User: A phenylalanine lies amid the site on this target, UniProt Q8LAR0. How does my 92-residue minibinder meet it?

Target: FNDGLLPNGDFELGPRHSDMKGTQVINITAIPNWELSGFVEYIPSGHKQGDMILVVPKGAFAVRLGNEASIKQKISVKKGSYYSITFSAARTCAQDERLNVSVAPHHAVMPIQTVYSSSGWDLYSWAFKAQSDYADIVIHNPGVEEDPACGPLIDGVAMRALFPPRPTNKNILKNGGFEEGPWVLPNISSGVLIPPNSIDDHSPLPGWMVESLKAVKYIDSDHFSVPQGRRAVELVAGKESAVAQVVRTIPGKTYVLSFSVGDASNACAGSMIVEAFAGKDTIKVPYESKGKGGFKRSSLRFVAVSSRTRVMFYSTFYAMRNDDFSSLCGPVIDDVKLLSARRP

Starting binder: SKVTIRIEITVPDPETAEKIAEELKEFIEWLAELLGLEVEIEVEVRGDTVIVTIKIKGDPEEVEYLVYLLEMWLEELAKKLGGRVEVEVERE

The two are predicted to dock like this:
Amino acid sequence: FNDGLLPNGDFELGPRHSDMKGTQVINITAIPNWELSGFVEYIPSGHKQGDMILVVPKGAFAVRLGNEASIKQKISVKKGSYYSITFSAARTCAQDERLNVSVAPHHAVMPIQTVYSSSGWDLYSWAFKAQSDYADIVIHNPGVEEDPACGPLIDGVAMRALFPPRPTNKNILKNGGFEEGPWVLPNISSGVLIPPNSIDDHSPLPGWMVESLKAVKYIDSDHFSVPQGRRAVELVAGKESAVAQVVRTIPGKTYVLSFSVGDASNACAGSMIVEAFAGKDTIKVPYESKGKGGFKRSSLRFVAVSSRTRVMFYSTFYAMRNDDFSSLCGPVIDDVKLLSARRP
Amino acid sequence: SKVTIRIEITVPDPETAEKIAEELKEFIEWLAELLGLEVEIEVEVRGDTVIVTIKIKGDPEEVEYLVYLLEMWLEELAKKLGGRVEVEVERE
């Protein structure tokens, strides 16, 4: 397996005319590399359905998953290794559209109802641990609507091998720079949504759990301003946005948690506050964002009271970007370090 | 509205060119049918190069949409095949 788009993951290799009725695909193997079920459509970008124009984020074509529809591809993987799946999706008719992404026995249901970018398309991510030398990747619309074609559009299905970094002698926090994460599709500047999860072994952001009710956004330095390196996390989601990691500490020992708080240069202006936690110890870090990038460092010194300490970053910042007035945005966290220190 | 499109796709080998030629005509016919357009398509394979000539007639808005879609799609297709594409459009 090579990181990137799955074979025909952008759906630019289409069905034969004889396998189509309008946009509906009537043969379960008609789309190269994919096995289909249920009501599936092959949609050219700009296609009109009634008053709606269906535009795709990459290339010329996407797939629409109607009632109980699924697409499946078998991919060779390394047993015991971790992988992330990234895909673009957009709702087309129902407010409560969702997709079930699975590699048996694991799955996740992802609501498509929240729009985090003005295009109507968002990049979603999920992760799994390979149980055999192959993975049957399934994306399924479990919905049933009166219009059988009603369901999400999908494009840009990609996969990436995850190699979680280990703690070092000095920094006991894993993946503090967020450099390990899901595949970022070239030429798509929306960032990648990382959904809420409870198991960090299966997180597309290794070492971190998304503890908010909604996703956070994984951003790259080619399209956003990041404090350090090539990757960072934007705490979007309006009401509550949080990421956390549990680290091993020595009771009685003093530690320093240090981190950057900034903005993504995405016109997310306002008075931001990021709250950082280490166990019961906390610091509130104000950041006056002009939406033009930049960051500041902050730190929290604490004495560990347990062999396990929960480190968390939390934001309630609720705003839309000033350049489109429709995309949720928030503060950026990066360059997180947890180092042991001398006694205060 | 009447538009003639000439597409020249160069791929790494003649076997790929033959396969592409068979698939392109059928796929373009599907798009034209979807958009309610009349098309006449001629496909010629010269070694590693496929030459497609498309004469399109119909609603001007849908004709221009088909032209745009083909240009975008063929650029992506050429990249996947390790080839290159040239598209010439003549409007009447």

Advisor: Every structure and binding effect here comes from computation, not measurement. Target F61 touches binder F27 and L31 on helix 1 and W73 on helix 2. Binder W30, L34 and L69 extend this nonpolar contact, while salt bridges reach target D10, R16 and K58.

User: What about I20M on helix 1 with Y68K on helix 2? Neither original residue keeps contact with the target.

Advisor: The mutant comes out slightly ahead in the prediction and becomes the running best. Neither new residue makes steady contact, so the interface offers no explanation, and neither edit can be credited alone.

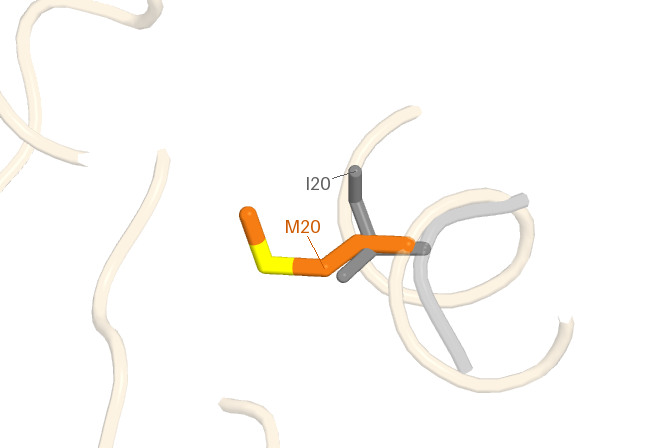
Binder edit I20M, old side chain gray and new orange, with no target residue (blue in close-ups) near enough to draw. These views use one predicted model apiece and draw its polar contacts as dashes; the discussion ignores those that don't recur across predictions.

User: And M20I with Y65F? Binder Y65, on helix 2, rests against target S45 and G46 and hydrogen-bonds to the backbone of S45 and H47.

Advisor: Predicted affinity decreases. F65 keeps the packing but loses both hydrogen bonds. The missing hydroxyl is a likely cause, though the reversal at position 20 may contribute.

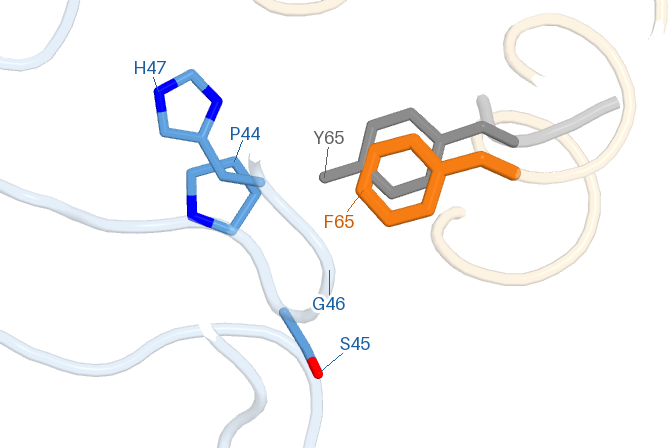
Y65F beside target P44, S45, G46 and H47.

User: What of M20I with L34Y? Binder L34, on helix 1, sits against target G22, T23, P44 and H47.

Advisor: That brings a large predicted loss. Y34 hydrogen-bonds to target Q49 but leaves G22, and binder Y65 loses its bond to the target H47 backbone, despite new contacts with that histidine. Tyrosine may fit poorly here, although its effect isn't isolated.

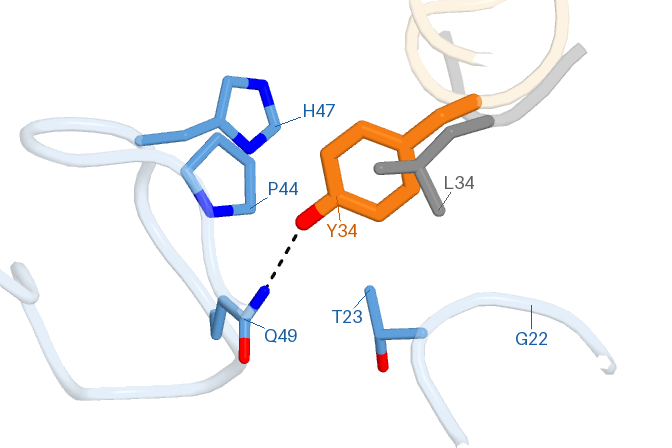
L34Y among target G22, T23, P44, H47 and Q49.

User: How about M20I with L69M? Binder L69, on helix 2, touches target P44 and A60.

Advisor: Predicted binding is sharply reduced. M69 additionally reaches target S45 and F61, but binder L31 loses F61, F27 loses target Y42, and E26 loses target H17. The longer side chain may crowd helix 1 out of position.

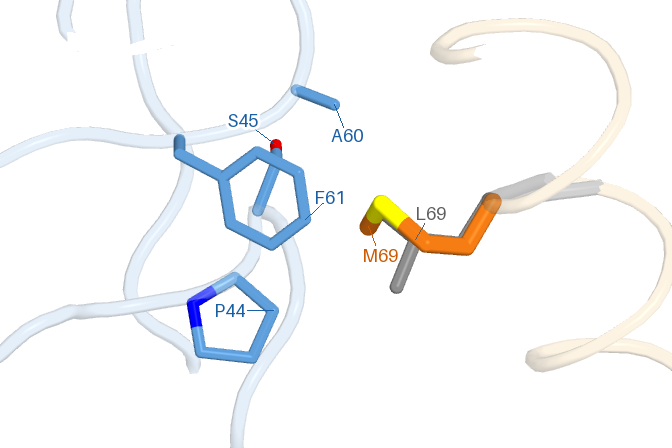
L69M with target P44, S45, A60 and F61.

User: What does M20F do alone? Binder M20 has no lasting target contact.

Advisor: Predicted affinity increases, and the running best now carries F20 and K68. F20 has no steady contact either, and binder E26 stops packing against target R16 and H17, so contacts don't explain the gain. The ring might improve packing within the binder.

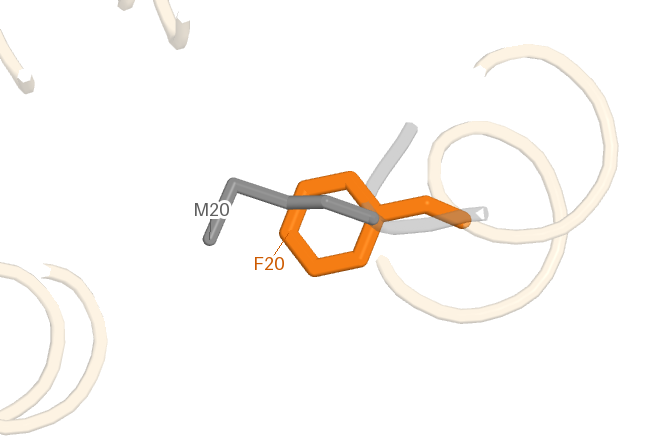
M20F, with no target residue close enough to show.

User: And F20I with E29Y? Binder F20 stays off the target, while E29, also on helix 1, grazes target H17.

Advisor: This mutant probably comes out behind in the prediction. Y29 likewise only brushes H17, so its ring adds no evident packing. Losing F20 could matter, but the contacts leave the cause open.

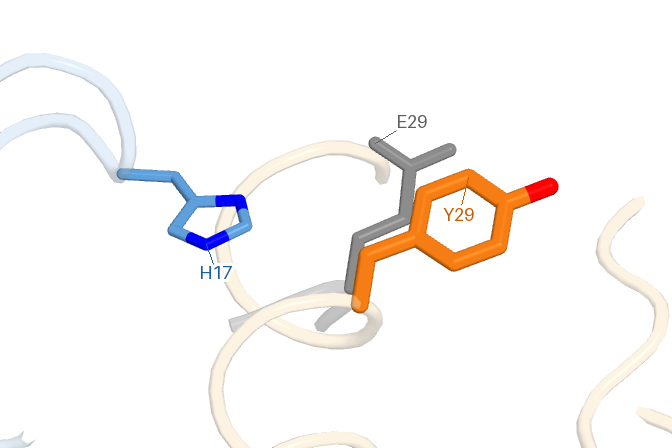
E29Y near target H17.

User: What about F20W, enlarging a ring that doesn't steadily reach the target?

Advisor: Predicted binding is essentially unchanged, so F20 stays. W20 does reach target L13, but that extra contact brings no apparent benefit.

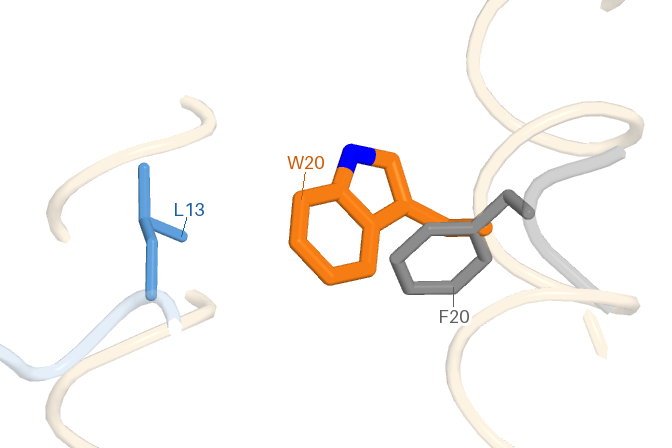
F20W beside target L13.

User: And F20I with E29D, where the only old contact is that light touch on target H17?

Advisor: The prediction is about level, and the running best stands. D29 still skims H17, while binder E26 gains a hydrogen bond to that histidine's backbone and binder E33 packs against it. These contacts might offset giving up F20.

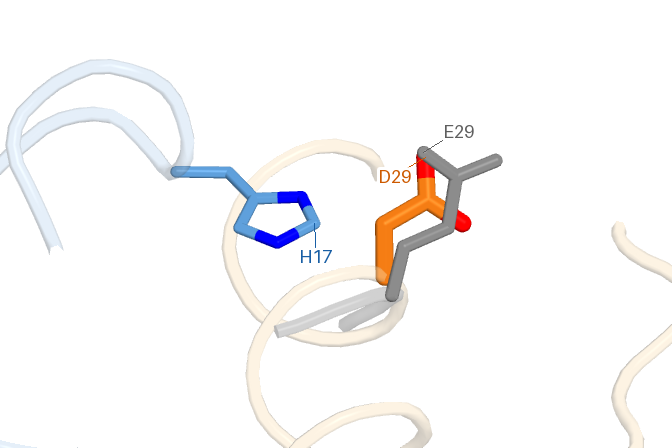
E29D near target H17.

User: What happens with F27M? Binder F27 lies against target G14, Y42 and F61.

Advisor: The edit is computed to be favorable and joins F20 and K68 in the running best. M27 keeps the same partners. Binder E26 gains packing with target R16 and a bond to the H17 backbone, and binder E33 settles against H17. Flexible methionine plausibly fits this aromatic surface more easily than a rigid ring, letting helix 1 seat better.

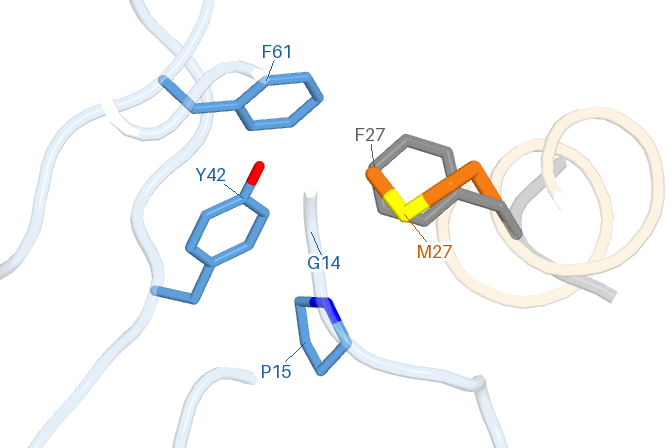
F27M with target G14, P15, Y42 and F61.

User: How do F20I, M27F and L34M fare together? Binder F20 has no steady partner, M27 meets target G14, Y42 and F61, and L34 meets target G22, T23, P44 and H47.

Advisor: They come out far behind in the prediction. The binder has no reliable modelled placement, so new contacts can't be read. Methionine may suit position 34 less than branched leucine does, but the mutant also undoes two predicted gains.

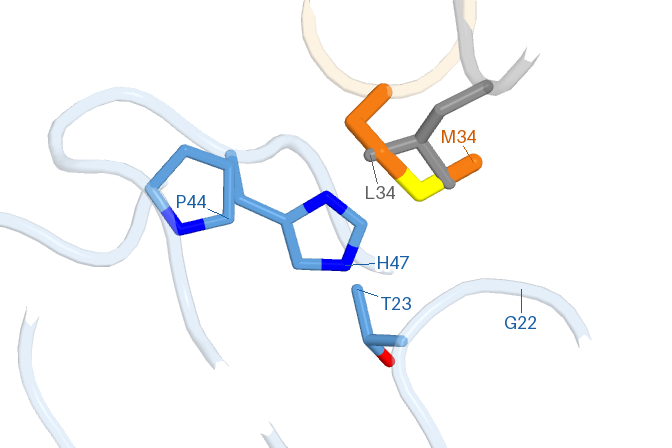
L34M with target G22, T23, P44 and H47.

User: Suppose F20I and M27F accompany E76D. Binder E76, on helix 2, forms a salt bridge with target K58, touches G59 and lies near the like-charged D10.

Advisor: Predicted affinity decreases greatly. D76 loses K58 and G59 and sits near both target D10 and E12. Binder F27 misses target G14, and binder M72 and L77 lose target G59 and E12, respectively. The shorter acid probably trades attraction for repulsion, adding to any cost of the reversals.

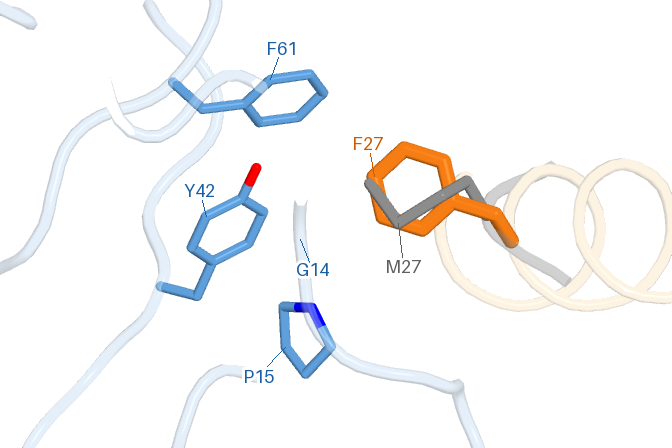
M27F beside target G14, P15, Y42 and F61.

User: What about E26D alone? Binder E26, on helix 1, packs and forms a salt bridge with target R16, and hydrogen-bonds to the H17 backbone.

Advisor: There is no clear predicted change, and E26 stays. D26 touches R16 and H17 and keeps the backbone bond, but lacks the salt bridge. Binder M27 loses target Y42 and F61, and binder L31 loses F61 too. The salt bridge seems dispensable here, perhaps because the shorter acid still holds the same loop.

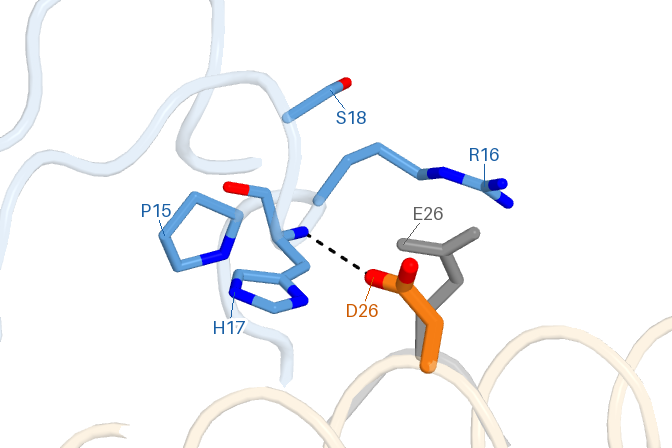
E26D with target P15, R16, H17 and S18.

User: And F20I and M27F with L77F? Binder L77, on helix 2, leans on target E12.

Advisor: The combination is computed to be strongly unfavorable. F77 touches target L13 instead, binder F27 misses target G14, and binder E26 and E76 lose the R16 salt bridge and the G59 contact, respectively. The bulkier ring may shift the helices, but the reversals could account for much of the loss.

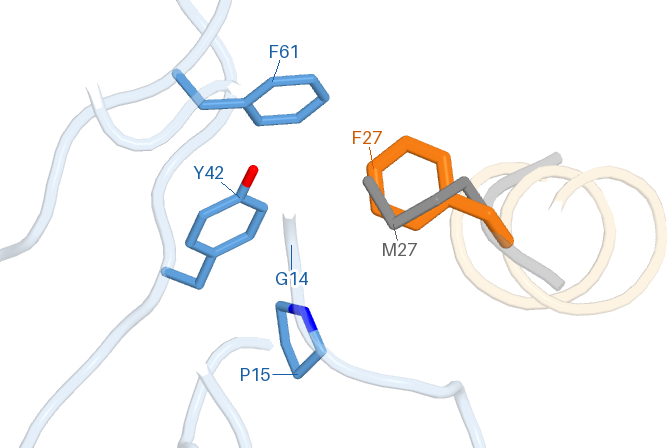
M27F against target G14, P15, Y42 and F61.

User: What if F20I and M27F come with E26Q, replacing the acid that holds target R16 and H17?

Advisor: A large predicted loss follows. Q26 only grazes target R16, H17 and S18, with neither salt bridge nor backbone bond. Binder F27 again misses target G14, and helix 2 loses packing at target E12, G59 and A60. Since aspartate is tolerated, negative charge may help hold this loop, though the accompanying edits prevent a firm conclusion.

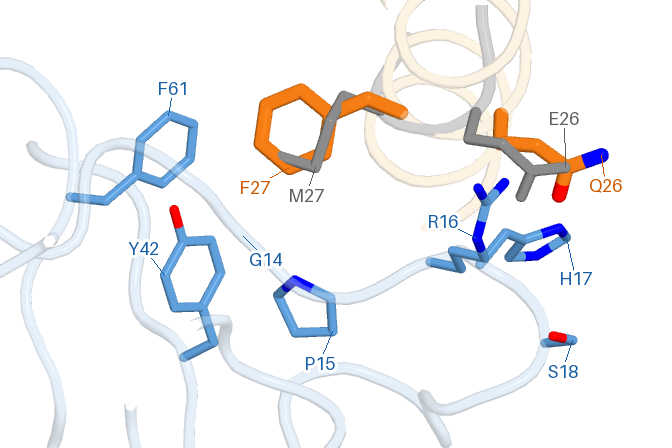
M27F and E26Q with target G14, P15, R16, H17, S18, Y42 and F61.

User: Which design is best overall?

Advisor: The one carrying I20F, F27M and Y68K, whose predicted binding is greatly improved over the start.

Final binder: SKVTIRIEITVPDPETAEKFAEELKEMIEWLAELLGLEVEIEVEVRGDTVIVTIKIKGDPEEVEYLVKLLEMWLEELAKKLGGRVEVEVERE

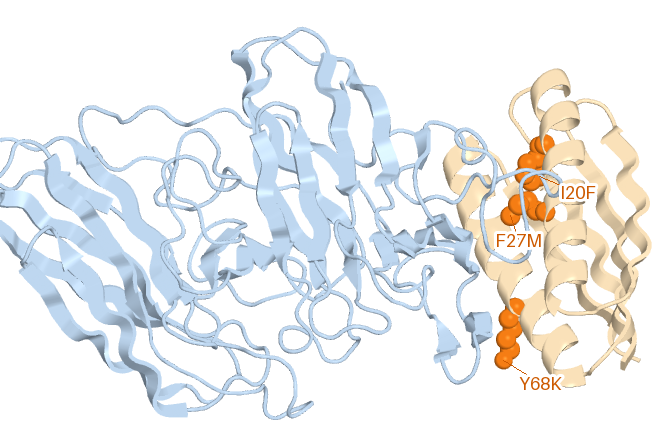
The whole final complex, target pale blue and binder pale orange, with side chains that differ from the start as orange spheres.

User: So what does this target want from a binder?

Advisor: The predictions favor a nonpolar face over target Y42, P44, A60 and F61, with flexible methionine at binder position 27 and leucines at 34 and 69. Binder W30, L31, M72 and W73 complete that face, the tryptophans also bonding to the target backbone, though none of these is varied. Just off the interface, position 20 does well with an aromatic ring.

Around this face, they favor binder Y65 bonding to the backbone of target S45 and H47, an acid at 26 beside target R16 and H17, and a glutamate at 76 long enough to reach target K58. Binder E33 and K80, also unvaried, pair with target H17 and D10.

The predictions argue against tyrosine or methionine at 34, methionine at 69, phenylalanine at 65 or 77, aspartate at 76 and glutamine at 26. Each appears only alongside other edits, so these cautions are less certain than the isolated predicted gains from F20 and M27.